# Editing a helical minibinder against TssJ

The target is TssJ, a lipoprotein of the bacterial type VI secretion system, here from an unclassified Variovorax. The sequence used may cover just one domain of the protein.

Target sequence: MTTVAVSLTAGPDANPDARGRASPLTVRVYALKSPGPFEGADFFSLFEKDQATLGAELVQREEVLLRPGESKKLDFNLPPDAKAIGVMAAFRDLDRARWREVRPVTTGKAQSLDVLLGARQMRIDAK

The starting design is a minibinder of 64 residues: NRLRRAMFEIFVDLAKTAKRRFLEKRRRLSGGERREHRREYRELLRRLVAVSGDPAAEEYVRRQ

Predicted complex (target, then binder):
């Protein structure tokens, strides 16, 4: 059993519209056996058909909506074959966004990830 | 409400990006491929209704 705590925080400038106003951001967190299919997938394949796109690599899936400035926490209790956490976010300015990141998880160890979501990018800090 | 409207607008932006990417490649598409593209775009728009909950989403899909 592998325990992973994922903290998701949207900055005050998250996901801005054409006038620069921040807007809500849909975020999905995937627990994966391996990161390859997640890293190789087109955004719309993941967004519309994530279970089919990730196939047997998908262990667990969570989705949250974050308003600008909002934080939410997810707790995962995972089987030992879960080796990675993948995060994607539906940034509206998609062509200029870094909308995807992945981090390895260590089997049998309690771990924390802090996901910071800005205007057009995310960053994952492992603790 | 304002959240539903904001979500509708976000997913319209994403749908426009999907359409723009496919149209940039359309010179290599057959008639059947172009029809499939339109079907796929309309399917994406339909999901906007389910996600946003905003009544404007159905009107937007109808105009496309």
């Amino acid at each position: 059993m592998t325990t992973v705590a994922v903290s998701l925080t949207a900055g005050p400038d998250a996901n801005p519209d054409a006038r620069g106003r921040a807007s809500p951001l849909t975020v999905r967190v995937y627990a994966l056996k391996s990161p390859g299919p997640f890293e190789g997938a087109d955004f719309f394949s993941l967004f519309e058909k994530d279970q089919a796109t990730l196939g047997a690599e998908l262990v667990q899936r969570e989705e949250v909506l974050l308003r600008p400035g909002e934080s939410k926490k997810l707790d995962f209790n995972l089987p030992p074959d879960a080796k990675a956490i993948g995060v994607m976010a539906a940034f509206r300015d998609l062509d200029r966004a870094r909308w995807r990141e992945v981090r390895p998880v260590t089997t049998g160890k309690a771990q924390s990830l802090d996901v910071l979501l800005g205007a057009r990018q995310m960053r994952i800090d492992a603790k | 409400n304002r959240l539903r409207r904001a979500m509708f607008e976000i997913f319209v932006d994403l749908a426009k990006t999907a359409k723009r990417r496919f149209l940039e490649k359309r010179r290599r598409l057959s008639g059947g491929e172009r029809r499939e593209h339109r079907r796929e775009y309309r399917e994406l728009l339909r999901r906007l209704v389910a996600v946003s909950g905003d009544p404007a989403a159905e009107e937007y899909v109808r105009r496309q």

The site on the target combines a nonpolar patch at P24 and L65, an aromatic cluster of F43, F44 and F47, and nearby L94. Charged residues, including D42, E48, K49, R67, R92 and D95, lie around them. The binder lays its first helix across this surface, from L3 to R21, while its second helix meets the target near F44 and E48.

Each round makes one edit to the working design, the best found so far. All structures and binding effects here are computed, not measured, and come from scoring modelled interfaces.

## Round 1: D13Q

D13Q, in the binder's first helix, is predicted to be neutral. The aspartate lies against target R92 and forms a salt bridge with it. Glutamine stays against R92 and hydrogen bonds to both its side chain and its backbone, while binder L14 loses touch with target F43. The new hydrogen bonds may roughly make up for the lost charge pair. The working design keeps D13.

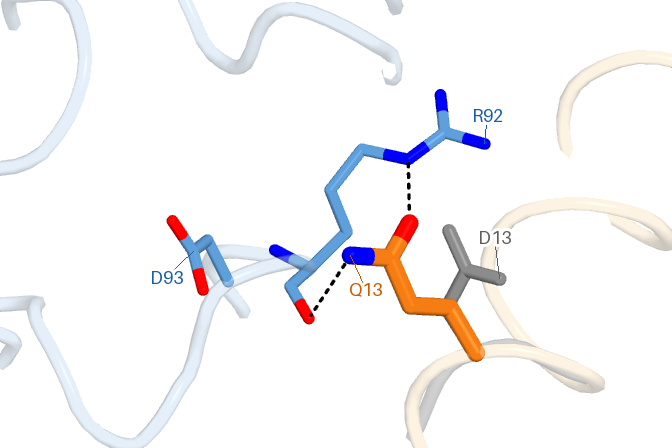
D13Q beside target R92 and D93, with the old side chain in gray, the new one in orange and target residues in blue. Throughout, dashed lines are the polar contacts of just the one model drawn; the text goes by what most predictions agree on, which may be fewer bonds.

## Round 2: D13N

D13N is expected to reduce affinity sharply. Where aspartate paired with target R92, asparagine yields a model too uncertain to read contacts from. One possibility is that this position needs either the charge of aspartate or the reach of glutamine, and asparagine has neither. D13 stays.

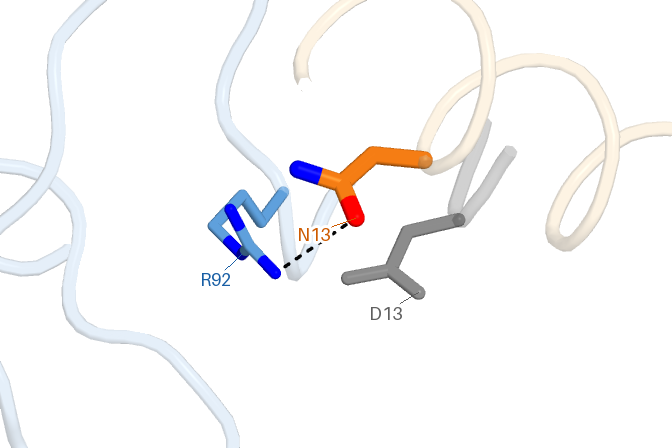
D13N and target R92.

## Round 3: R21Q

R21Q, further along the first helix, is predicted to be beneficial. Arginine forms salt bridges with target D42 and D95, whereas glutamine makes a hydrogen bond to D95 alone. The contacts do not make the gain obvious, although exposed salt bridges often contribute little, and a shorter side chain gives up less freedom on binding. Q21 joins the working design.

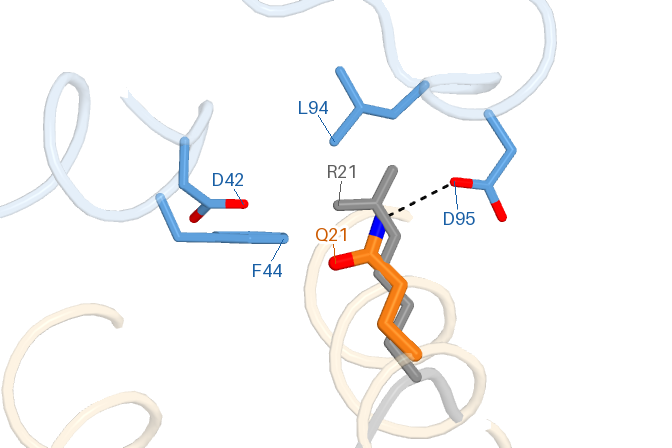
R21Q with target D42, F44, L94 and D95.

## Round 4: R47H

In the second helix, R47H is inferior by the score. Arginine rests against target E48 and K49 and makes a salt bridge with E48. Histidine retains only the packing against E48. Being shorter and mostly uncharged, it is probably a poorer partner for that glutamate, so R47 remains.

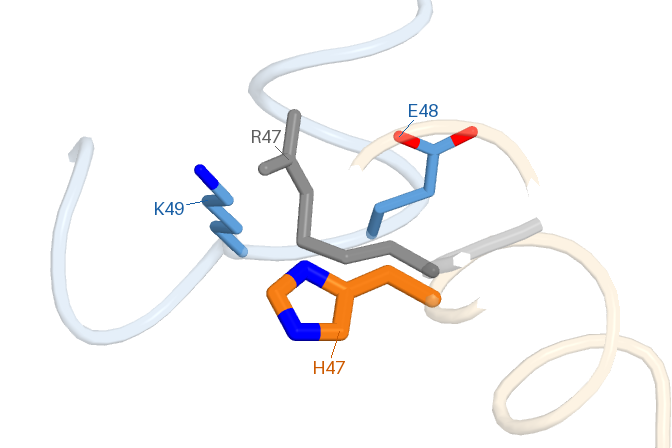
R47H next to target E48 and K49.

## Round 5: L3Y

L3Y, near the start of the first helix, is expected to hurt. Leucine covers target P24 and L65, while tyrosine keeps P24 and trades L65 for R67. Binder E9 also ends up near the like-charged target D17. Losing the nonpolar match with L65 is a plausible cost, and the edit is dropped.

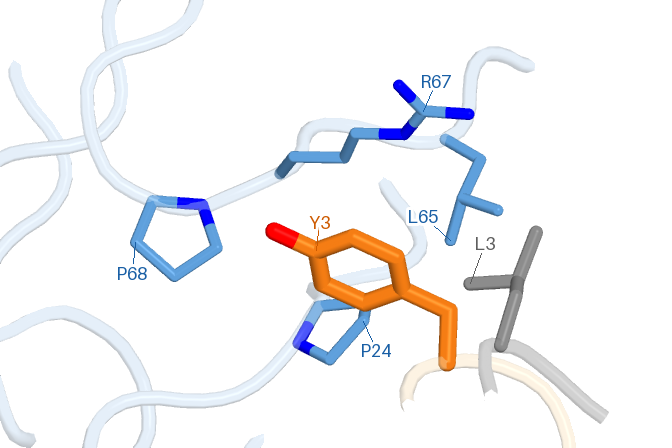
L3Y among target P24, L65, R67 and P68.

## Round 6: L48Y

L48Y is predicted to be strongly deleterious. In the working design, this second-helix leucine nestles against target F44, F47 and E48. Tyrosine finds no consistent contact with the target, and binder V51 comes away from F47, although I10 picks up target S23. The larger, polar-tipped ring seems not to fit where leucine does. L48 is kept.

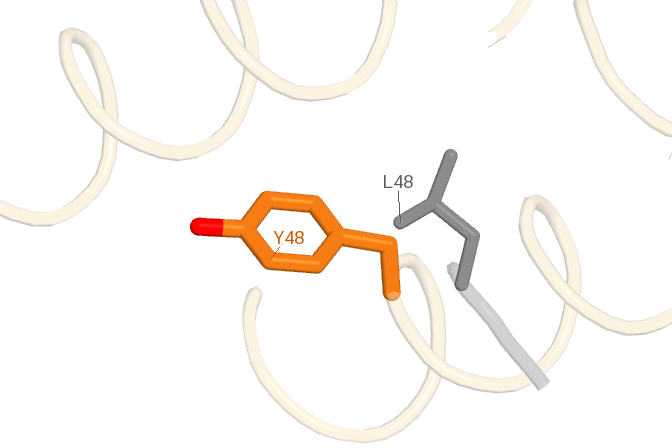
L48Y, with the old binder overlaid on the new pose and no target residue near enough to draw.

## Round 7: L48R

L48R is also far inferior by the score. Arginine forms a salt bridge with target E48 but abandons both F44 and F47. The losses spread through the binder: L14 leaves target F43, R47 stops packing against E48, and V51 leaves F47. A new charge pair appears to be poor compensation for so much nonpolar contact, and leucine stays.

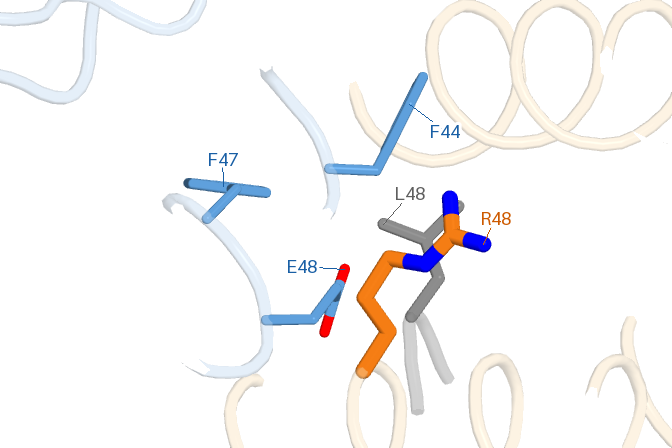
L48R with target F44, F47 and E48.

## Round 8: A18G

A18G, in the first helix, is expected to hurt considerably. Alanine's methyl group sits against target F44, which glycine only grazes. Binder Q21 now touches that ring, and E9 approaches the like-charged target D17. Glycine both removes a nonpolar contact and tends to destabilize helices, and either could matter here. The working design retains A18.

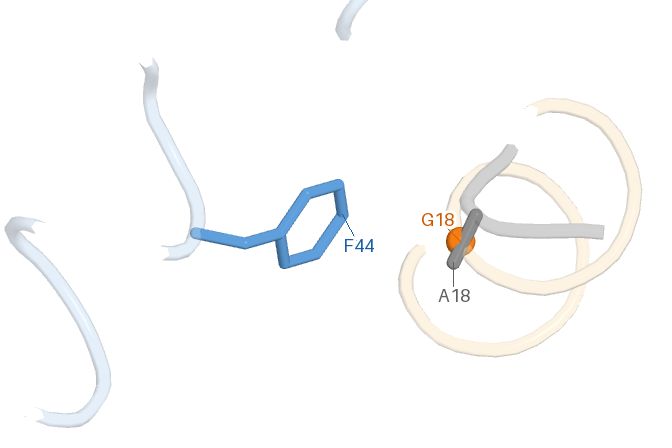
A18G facing target F44.

## Round 9: E9D

E9D is predicted to be deleterious. Both acids, at this first-helix position, make only glancing contact with target R92, so the contacts do not explain the difference. Aspartate's lower helix propensity may be responsible. E9 is left in place.

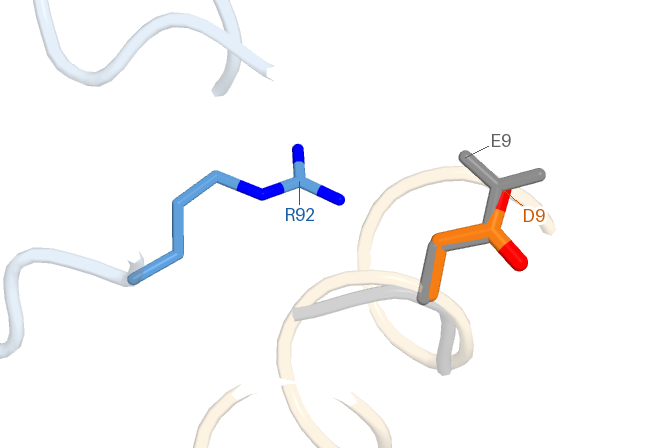
E9D near target R92.

## Round 10: A6E

A6E, also in the first helix, is expected to enhance affinity. Glutamate lies against target P24 just as alanine does, and farther away, binder L48 gains a backbone hydrogen bond with target E48. The local contacts offer no clear cause, though an acid could suit a region close to target R67. E6 is carried forward alongside Q21.

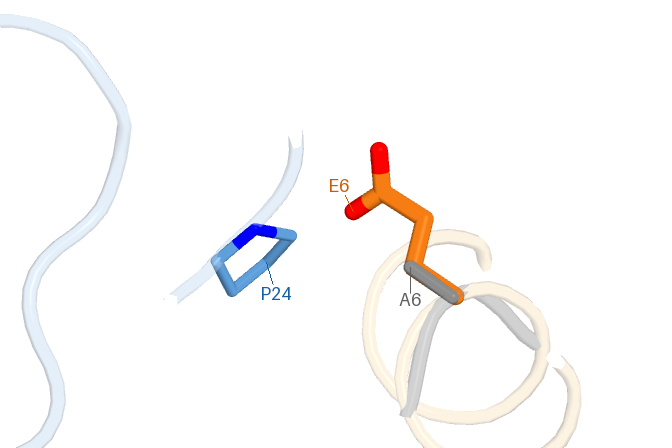
A6E against target P24.

## Round 11: A18Y

A18Y is predicted to reduce affinity substantially. Tyrosine touches target F44, as alanine does, but the surrounding interface rearranges. Binder F11 and L44 gain contact with target F47, and binder E40 pairs with target K49, while R47 moves away from K49 and L48 loses F44. The bulky ring may force the helices into a less favorable seating. Alanine stays.

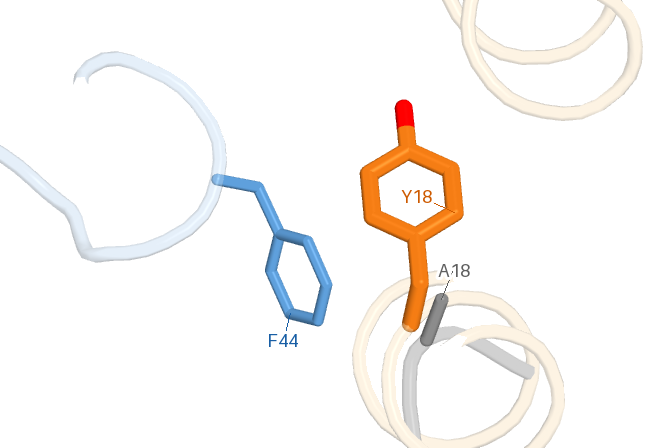
A18Y and target F44.

## Round 12: L3D

L3D is much inferior by the score. In the current working design, leucine contacts target P24, L65 and R67, and aspartate replaces all of that with a salt bridge to R67. Binder E6 also pairs with R67 and T17 reaches target F44, but M7 loses P24, Q21 loses its bond to D95, and R47 no longer rests on K49.

Both replacements at position 3 give up L65, which suggests that covering this nonpolar patch matters more than engaging the arginine beside it. L3 is retained.

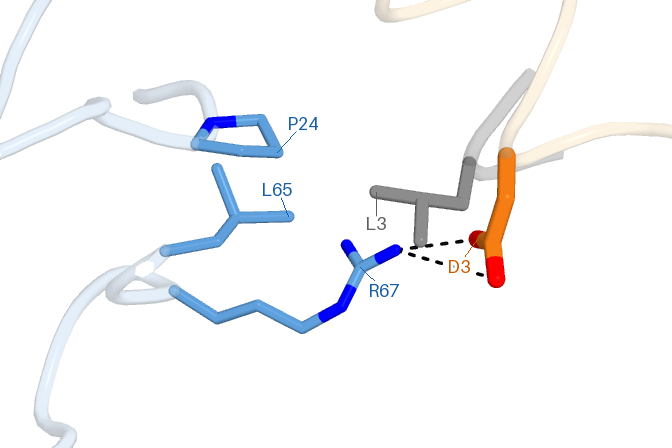
L3D with target P24, L65 and R67.

## Round 13: L48F

L48F is predicted to be highly deleterious. Phenylalanine preserves leucine's contacts with target F44 and F47, but the backbone hydrogen bond to E48 disappears, and binder V51 separates from both F47 and E48.

Tyrosine, arginine and phenylalanine at position 48 all cost V51 its contact with F47. Nonpolar character alone is apparently not enough, and leucine's compact shape may be what lets the second helix lie close. The edit is discarded.

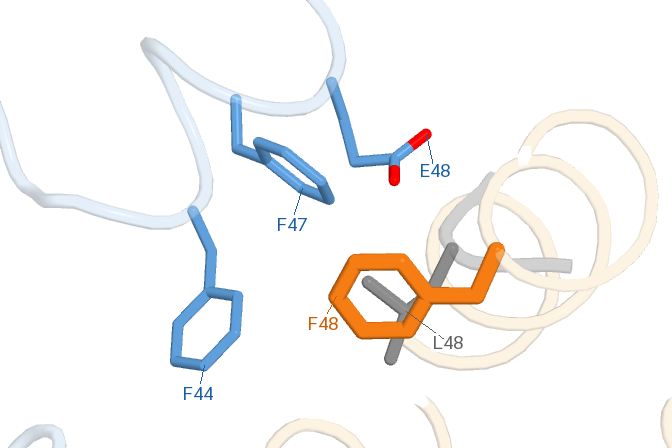
L48F beside target F44, F47 and E48.

## Round 14: Q21F

Q21F is expected to hurt badly. Glutamine's hydrogen bond to target D95 gives way to a ring lying against D42 and F44. Binder E9, I10 and T17 gain contacts with target R92, S23 and F44 respectively, but L14 loses F43 and R47 loses its salt bridge with E48. Position 21 seems better served by a polar group that can bond to D95, as both arginine and glutamine do. Q21 stays.

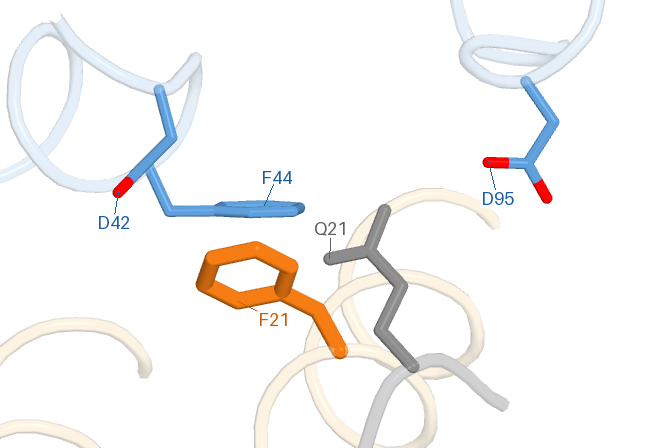
Q21F with target D42, F44 and D95.

## Round 15: A18L

A18L is expected to reduce affinity, though less severely than glycine or tyrosine at this position. Leucine maintains alanine's contact with target F44, yet target E48 loses its salt bridge to binder R47 and its backbone hydrogen bond with L48. The extra bulk may nudge the second helix out of position. A18 is kept.

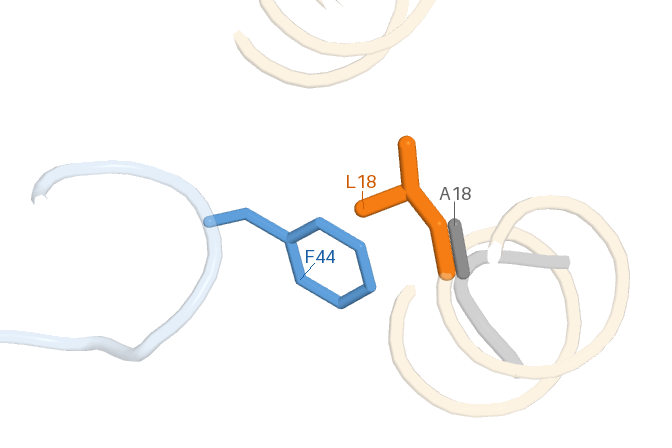
A18L against target F44.

## Round 16: A18S

A18S is predicted to be deleterious by a wide margin. Serine still touches target F44. Binder F11 and T17 gain contacts with target F47 and F44, and E36 pairs with K49, while R47 stops packing against E48 and K49.

Serine is close to alanine in size, so crowding cannot explain every result here. Taken together, the variants suggest that position 18 needs a residue that is small, nonpolar and comfortable in a helix. Alanine remains.

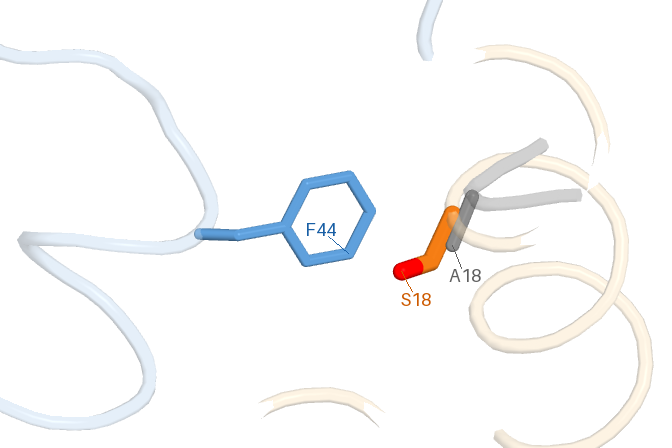
A18S facing target F44.

## Round 17: A57V

A57V, in the binder's third helix, is superior by the score. Neither alanine nor valine makes a persistent contact with the target. Elsewhere, binder E6 gains a salt bridge with target R67 and F11 settles against F47, while L48 loses F44. The effect is presumably indirect, perhaps through the way the binder's helices fit together, but the contacts do not establish this. V57 enters the working design.

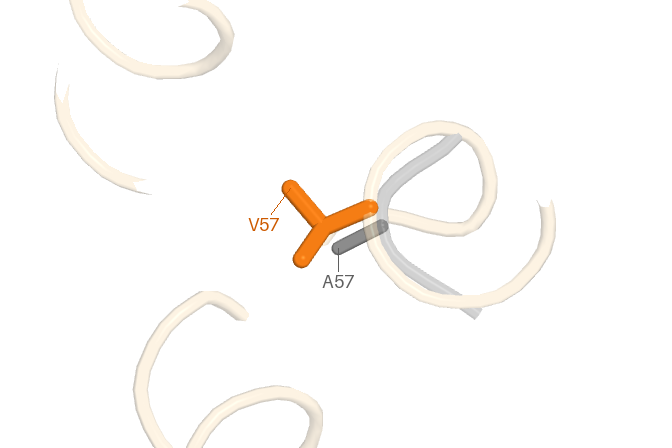
A57V, with no target residue close enough to be shown.

## The final design

The best design carries R21Q, A6E and A57V. It is far superior to the start by the score, and its interface is predicted with confidence.

Final sequence: NRLRREMFEIFVDLAKTAKRQFLEKRRRLSGGERREHRREYRELLRRLVAVSGDPAVEEYVRRQ

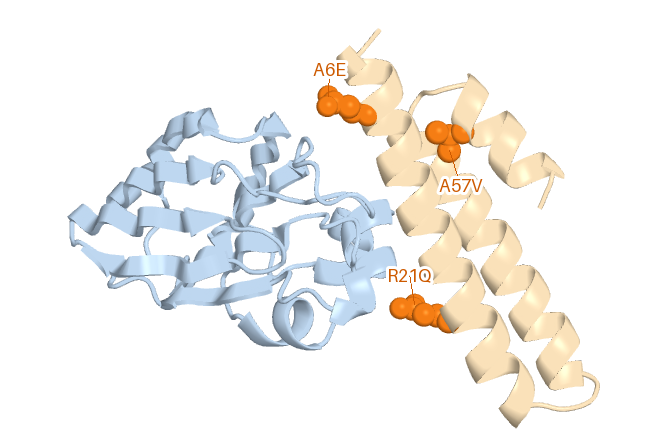
The final complex, with the target in pale blue, the binder in pale orange and the side chains that differ from the start as orange spheres.

## What TssJ wants from a binder

The predictions favor a nonpolar strip along the first helix. Binder L3 and M7 cover target P24 and L65, I10 lies against P24 and R92, and F11, L14, T17 and A18 meet the surface formed by F43, F44, F47 and L94. From the second helix, L44, L48 and V51 complete the cover over target F44, F47 and E48. Of these positions, only 3, 18 and 48 were varied, and they favor leucine, alanine and leucine respectively.

Around that strip, the models favor well-placed polar side chains: glutamate at 6 near target R67, aspartate or glutamine at 13 for R92, glutamine at 21 for D95, and arginine over histidine at 47 beside E48. Glutamate is preferred to aspartate at 9, and valine to alanine at 57, away from the interface.

The predictions argue against aromatic rings at 3, 18, 21 and 48, even though the site is itself rich in phenylalanine. They also disfavor glycine, serine or extra bulk at 18, asparagine at 13, and giving up the nonpolar contacts of L3 or L48 to gain a salt bridge.